# Mutating a nanobody against a Pallidibacillus metal-sulfur cluster assembly factor

The target is a metal-sulfur cluster assembly factor from Pallidibacillus.

Target sequence: MTIEDKIYEELKFVFDPEFGVSIVDLGYIYQLHVDEQYNVKITMTCISESVQIQDWLKSGVEFAVASVDGIKSVTVELVSEPKWNPSMMKKSIKNELIGIKEK

Starting nanobody, numbered sequentially along the chain: QVQLQESGGGLVQPGGSLRLSCAASGLLFFMYDLSWYRQAPGKERELVATTNAFTRKTQYADSVKGRFTISRDNAKNTVSLQMNSLKPEDTAVYYCNLEPAKPGTGGEYWGQGTQVTVSS

Modelled complex:
Amino acid sequence: MTIEDKIYEELKFVFDPEFGVSIVDLGYIYQLHVDEQYNVKITMTCISESVQIQDWLKSGVEFAVASVDGIKSVTVELVSEPKWNPSMMKKSIKNELIGIKEK
Amino acid sequence: QVQLQESGGGLVQPGGSLRLSCAASGLLFFMYDLSWYRQAPGKERELVATTNAFTRKTQYADSVKGRFTISRDNAKNTVSLQMNSLKPEDTAVYYCNLEPAKPGTGGEYWGQGTQVTVSS
């Protein structure tokens, strides 16, 4: 497993508090870069326009990435471009959300 | 005003099961690490189980692994502890604990405690 694979495995545990779904499954992670000194830069988005939720998710990503052995630093950049849309979600999750709504 | 209400304790025979519940109000529940602690007479309070607010990962004391399961429900603002295969050594007052996952973003809170007694 690469270091990037280990980072993605940890990111699967970070959940959006409004949807209760992993941020990886929601398509929030746009870019992940690890340099030669193991400094990590993540570019991500989120659905919520709430600064409180945005700050919470940035902190959760920082926490999750920092838990991977060998990481020196973590920088998380929250971006609005490209704008998030439902097609970025894992298809099985989109179907579950529709199914939960109907029940 | 933050309030914690614990329930689910009682008397049970060895090998039995109990489910503890802690309901919280007056706070943003999803922002808290949630834990169950216990204290037996004459002993120090010890951590039983915890779940991380950021990642939902869980940790357990070695003495309860495989028998106890902590669960959080952010929609209902509750944390639960399912206790199976109970032993006399599990007899204690059980406390729920909420601690801000991000330091400096709130206060720590404790429930009043609920008695669990495992006796034949």

All structures and effects on binding described here are computed, not measured in a laboratory.

## Mutant 1

Binder Phe30 rests against target Pro17, Ile53 and Trp56, binder Asn52 against target Phe63, and binder Ala101 against target Trp56. If Phe30Trp, Asn52Val and Ala101Val are applied, predicted binding goes down. No reliable binding geometry emerges. The branched valines may fit poorly against the target's rings, but no single mutation can be blamed.

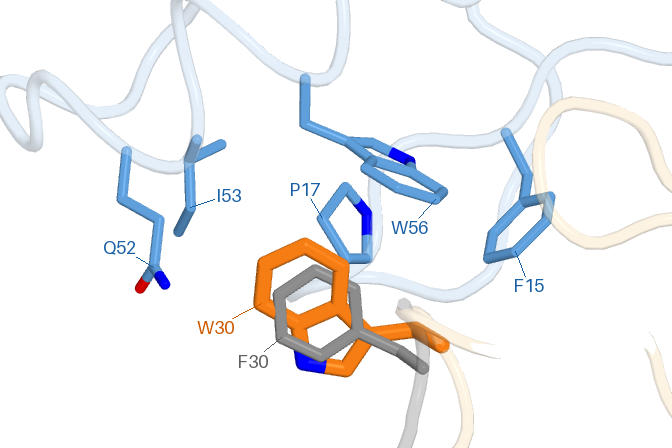
Phe30Trp is shown near target Pro17, Ile53 and Trp56, with the old side chain gray, the new one orange and target residues blue. The close-ups each come from a single predicted structure, whose polar contacts are dashed; only those that persist from model to model count as bonds in the text.

## Mutant 2

The changes are Met31Leu, Arg56Ser and Lys57Arg. The original residues touch target Trp56, Phe15 and Phe13, respectively, and the lysine forms a salt bridge with target Glu10. The modelled hold on the target is far looser, and the new contacts are uncertain. Arginine keeps the charge, but its broader tip may not suit the site.

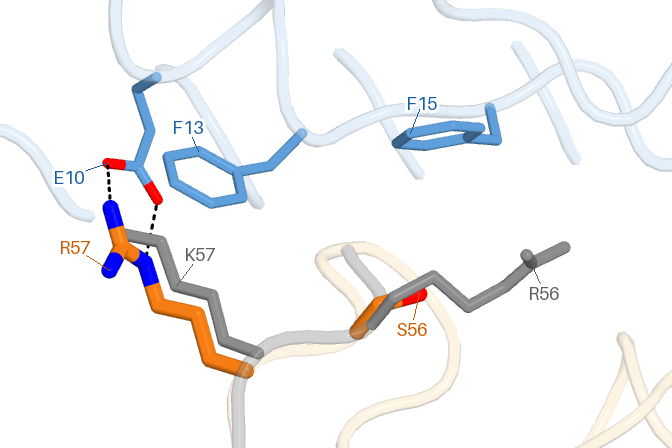
Lys57Arg and Arg56Ser appear with target Glu10, Phe13 and Phe15.

## Mutant 3

This mutant combines Phe30Trp, Asp33Asn and Phe54Tyr. Binder Phe30 contacts target Pro17, Ile53 and Trp56, binder Asp33 has no stable partner, and binder Phe54 lies across target Trp56, Ser59, Gly60 and Phe63. The mutant is predicted to outbind the starting design by a wide margin and becomes the parent.

Binder Trp30 trades target Ile53 for Gln52, while binder Asn33 still makes no lasting contact. Binder Tyr54 keeps the phenylalanine's packing and gains a hydrogen bond with target Phe15, made between backbones and not through the new hydroxyl. The larger aromatics may seat the loops better on this largely nonpolar surface, although their contributions cannot be separated from the loss of aspartate's charge.

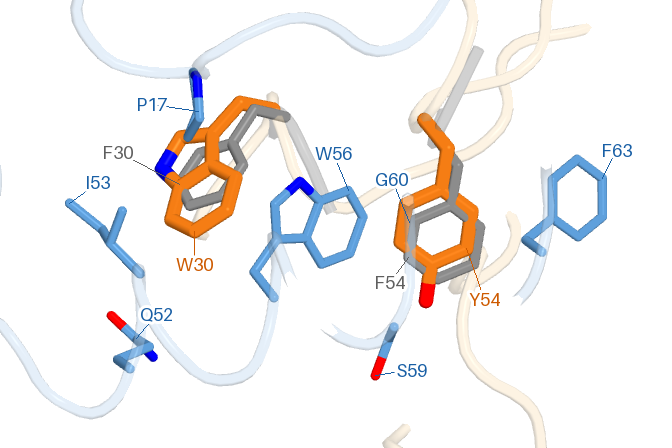
Phe54Tyr and Phe30Trp appear with target Pro17, Gln52, Trp56 and Phe63.

## Mutant 4

Binder Ala53 touches target Trp56, binder Tyr54 covers the helical patch from target Trp56 to Phe63, and binder Arg56 meets target Phe15. With Ala53Gly, Tyr54Trp and Arg56Lys, predicted binding drops sharply. The mutant cannot be placed with confidence. Glycine may loosen the CDR2 loop, or tryptophan may be too large for the tyrosine's site.

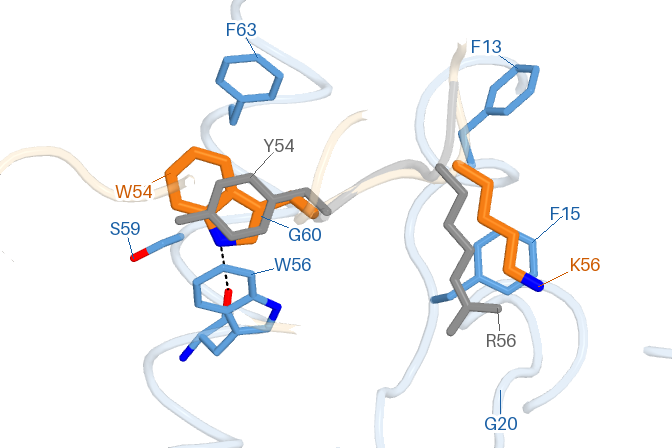
Tyr54Trp and Arg56Lys appear with target Phe13, Phe15, Trp56 and Phe63.

## Mutant 5

Ala53Leu, Thr55Leu and Lys102Leu introduce three leucines. In the parent, the alanine contacts target Trp56, the threonine contacts target Phe13 and Phe63, and the lysine grazes target Ser59. The computed hold is much looser, with no dependable contacts to inspect. Added hydrophobic bulk may crowd CDR2 where small residues already reach the target.

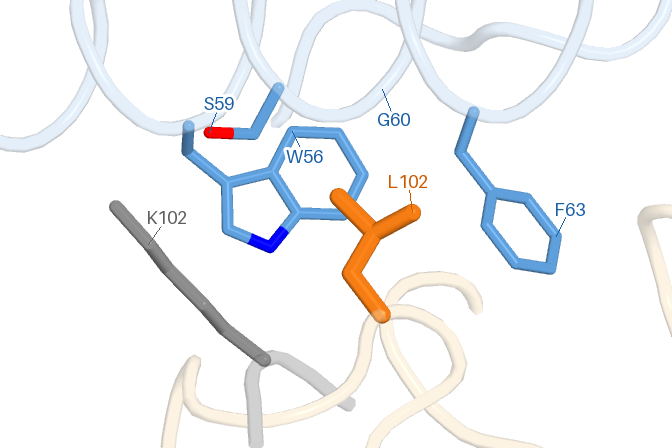
Lys102Leu appears with target Trp56, Ser59, Gly60 and Phe63.

## Mutant 6

Binder Leu28 only brushes target Gln52, binder Leu34 has no consistent target contact, and binder Arg56 leans on target Phe15. The binder with Leu28Glu, Leu34Ala and Arg56Gly is predicted to outbind the parent, and all three mutations are carried forward.

None of the new residues engages the target steadily. Packing is instead gained elsewhere: binder Trp30 with target Ile53, binder Met31 with target Gln52, and binder Lys102 with target Ser59. The loops may settle differently, but the contacts do not reveal which mutation is responsible.

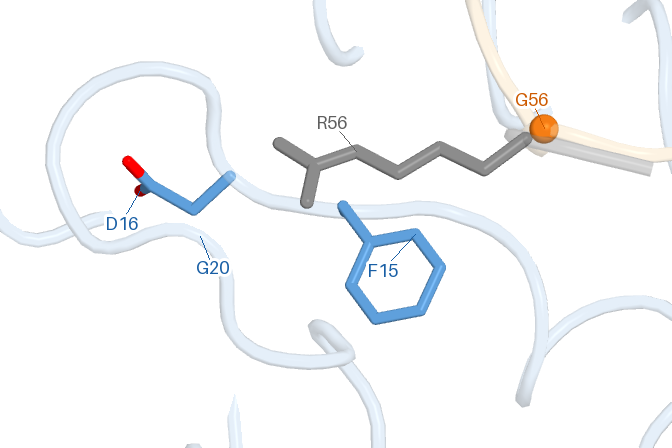
Arg56Gly appears with target Phe15, Asp16 and Gly20.

## Mutant 7

Binder Met31 now touches target Gln52 and Trp56, while binder Asn52 and Tyr54 share target Phe63. If Met31Ile, Asn52Val and Tyr54Ser are applied, expected binding falls steeply. The arrangement of the complex is unresolved. Serine is probably too small to replace the ring lying along the target helix.

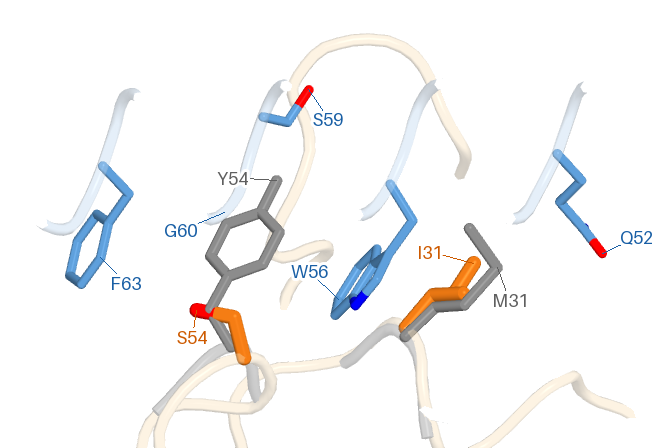
Tyr54Ser and Met31Ile are overlaid on the parent's pose near target Gln52, Trp56 and Phe63.

## Mutant 8

The mutations are Trp30Tyr, Asn52Ser and Tyr54Leu. The parent's tryptophan contacts target Pro17, Ile53 and Trp56, and its asparagine and tyrosine both reach target Phe63. The predicted hold is far weaker, and no trustworthy pose results. All three side chains shrink, which may leave nonpolar target surface uncovered.

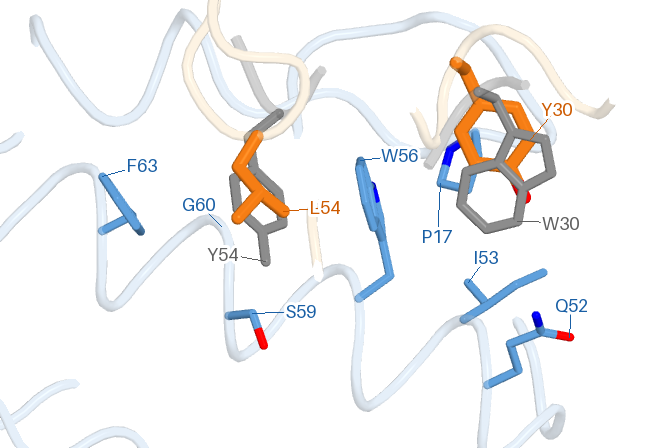
Tyr54Leu and Trp30Tyr appear with target Pro17, Ile53, Trp56 and Phe63.

## Mutant 9

Binder Met31 adjoins target Gln52 and Trp56, binder Asn52 adjoins target Phe63, and binder Tyr54 spans both target rings. The binder with Met31Thr, Asn52Asp and Tyr54Gln is predicted to underperform the parent severely. Its contacts cannot be assigned, but more polar side chains plausibly suit this aromatic patch poorly.

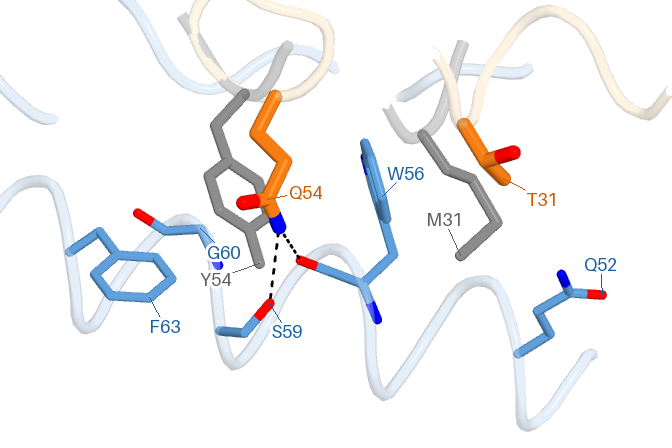
Tyr54Gln and Met31Thr appear with target Gln52, Trp56 and Phe63.

## Mutant 10

Binder Asn52, Tyr54 and Thr55 gather around target Phe63, and the threonine also meets target Phe13. Applying Asn52Asp, Tyr54Leu and Thr55Pro greatly lowers computed binding and leaves the binder's placement in doubt. Besides the lost ring and added charge, proline may distort the backbone next to the hydrogen bond with target Phe15.

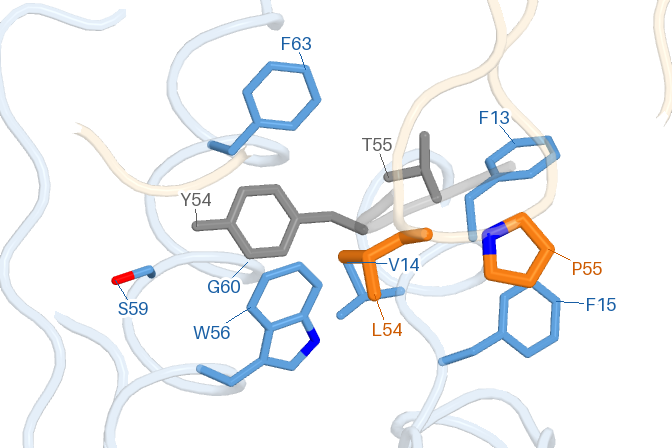
Tyr54Leu and Thr55Pro are overlaid on the parent's pose near target Phe13, Phe15, Trp56 and Phe63.

## Mutant 11

Met31Trp, Tyr54Leu and Ala101Trp replace three binder residues that all touch target Trp56. The modelled grip is much looser, with no well-defined complex. Two new tryptophans may compete for limited room, while leucine lacks the tyrosine's flat face.

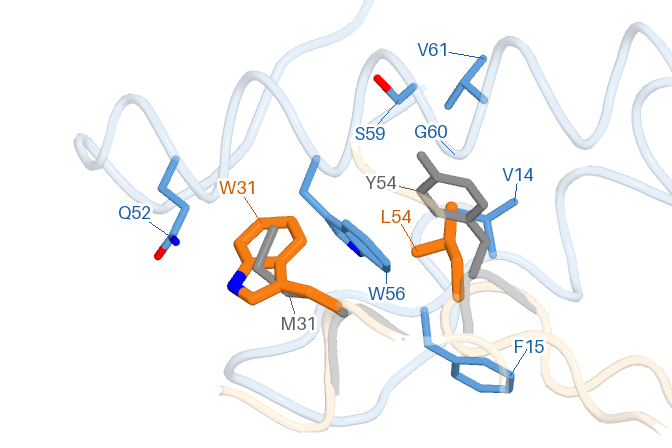
Tyr54Leu and Met31Trp are overlaid on the parent's pose near target Phe15, Gln52 and Trp56.

## Mutant 12

Binder Trp30 and Ala53 both contact target Trp56, and binder Lys102 lies against target Ser59. The binder with Trp30Tyr, Ala53Trp and Lys102His falls far below the parent in predicted binding. Its interface is uncertain, although a clash from putting tryptophan in an alanine's space is one plausible cause.

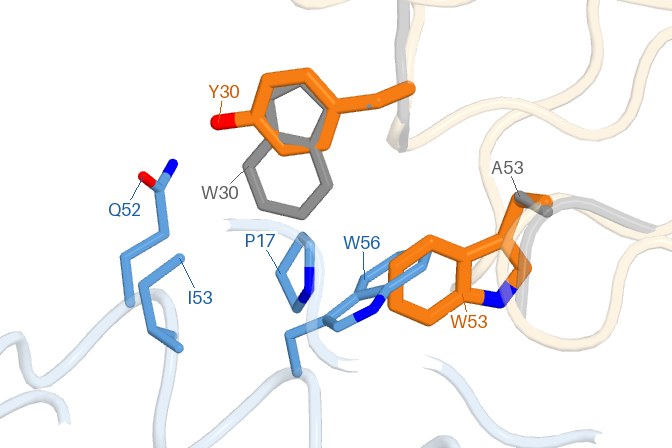
Trp30Tyr and Ala53Trp are overlaid on the parent's pose near target Pro17, Gln52, Ile53 and Trp56.

## Mutant 13

Binder Asn52 and Ala53 touch target Phe63 and Trp56, respectively, and binder Lys57 engages target Glu10 and Phe13. If Asn52Ser, Ala53Leu and Lys57His are introduced, predicted binding declines sharply. No convincing pose is found. Histidine, shorter and mostly neutral, is unlikely to preserve the salt bridge, and leucine may add crowding.

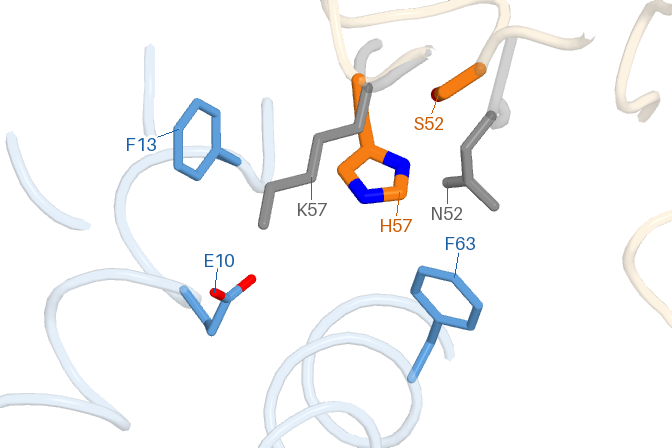
Lys57His and Asn52Ser are overlaid on the parent's pose near target Glu10, Phe13 and Phe63.

## Mutant 14

Trp30Tyr, Ala53Ile and Ala101Gly alter one residue in each CDR loop, all in contact with target Trp56. The expected hold is far looser, and the new contacts remain undetermined. Shrinking two neighbours of that ring while enlarging another may spoil the fit around it.

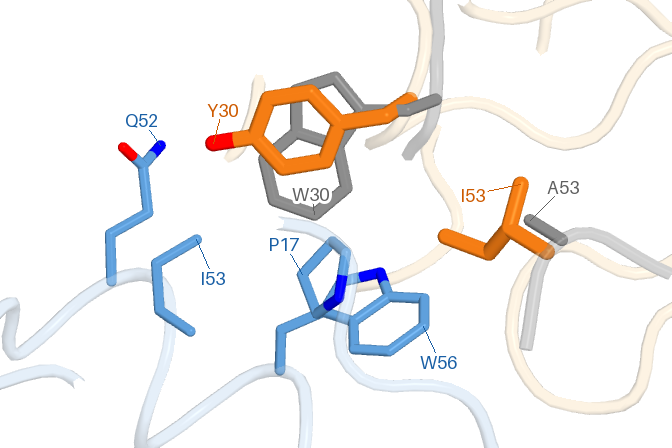
Trp30Tyr and Ala53Ile appear with target Pro17, Gln52, Ile53 and Trp56.

## Mutant 15

Binder Ala53, Tyr54 and Thr55 together cover target Phe13, Trp56 and Phe63. The binder with Ala53Lys, Tyr54Arg and Thr55Ile is computed to underperform the parent by a large margin. It has no reliably modelled position. Two long, positively charged side chains are probably costly to bury here.

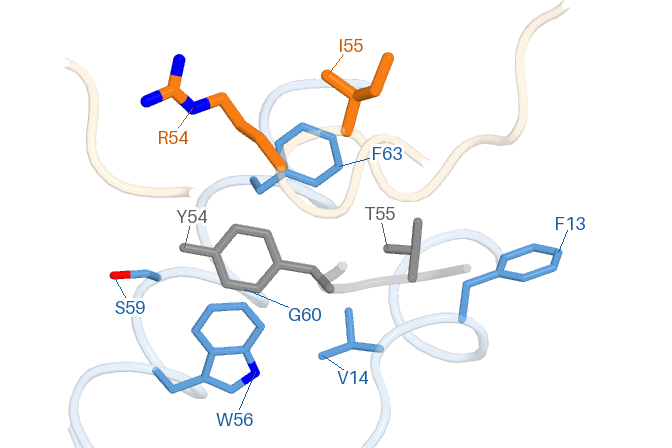
Tyr54Arg and Thr55Ile are overlaid on the parent's pose near target Phe13, Trp56 and Phe63.

## Mutant 16

Binder Asn52 meets target Phe63, binder Ala53 meets target Trp56, and binder Tyr54 meets both. With Asn52Asp, Ala53Gly and Tyr54Thr, predicted binding goes down steeply, and the bound geometry is unclear. Lost packing and a more flexible CDR2 may both contribute.

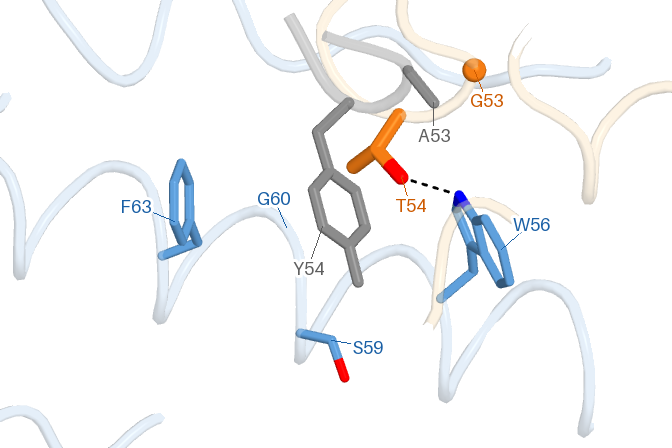
Tyr54Thr and Ala53Gly appear with target Trp56, Ser59, Gly60 and Phe63.

## Final design and target preferences

Mutant 6 is the best design, with a confidently modelled interface and far better predicted binding than the start. It carries Phe30Trp, Asp33Asn and Phe54Tyr from mutant 3, plus Leu28Glu, Leu34Ala and Arg56Gly.

Final sequence: QVQLQESGGGLVQPGGSLRLSCAASGLEFWMYNASWYRQAPGKERELVATTNAYTGKTQYADSVKGRFTISRDNAKNTVSLQMNSLKPEDTAVYYCNLEPAKPGTGGEYWGQGTQVTVSS

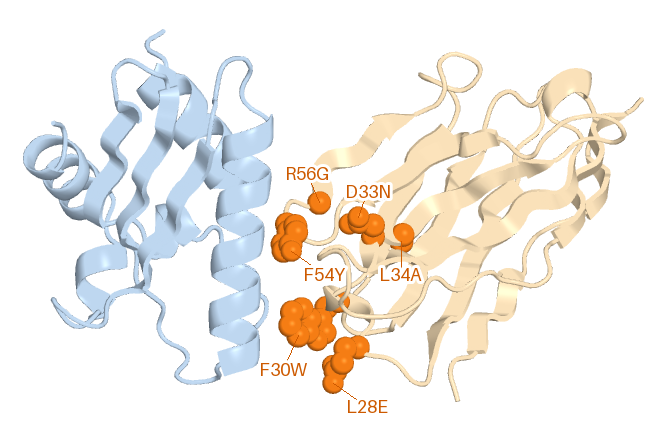
The final complex shows the target in pale blue, the binder in pale orange and side chains that differ from the start as orange spheres.

The predictions favor a binder that surrounds target Trp56 with large and small side chains. Binder Trp30 extends this packing to target Pro17 and Ile53, while binder Tyr54 extends it to target Phe63 and makes a backbone hydrogen bond with target Phe15. The binder's flexible Met31 and small Ala53 and Ala101 complete the cluster. Nearby, the binder's compact, neutral Asn52 and Thr55 meet target Phe63, binder Lys57 pairs with target Glu10, and binder Lys102 rests on target Ser59. A long side chain at binder position 56 appears unnecessary.

Because mutations always come in threes, preferences at single positions are inferences. Within that limit, the predictions favor keeping the binder's Trp30, Tyr54 and Lys57, and avoiding bulk or glycine at position 53, valine, serine or aspartate at position 52, and tryptophan or nonaromatic residues at position 54.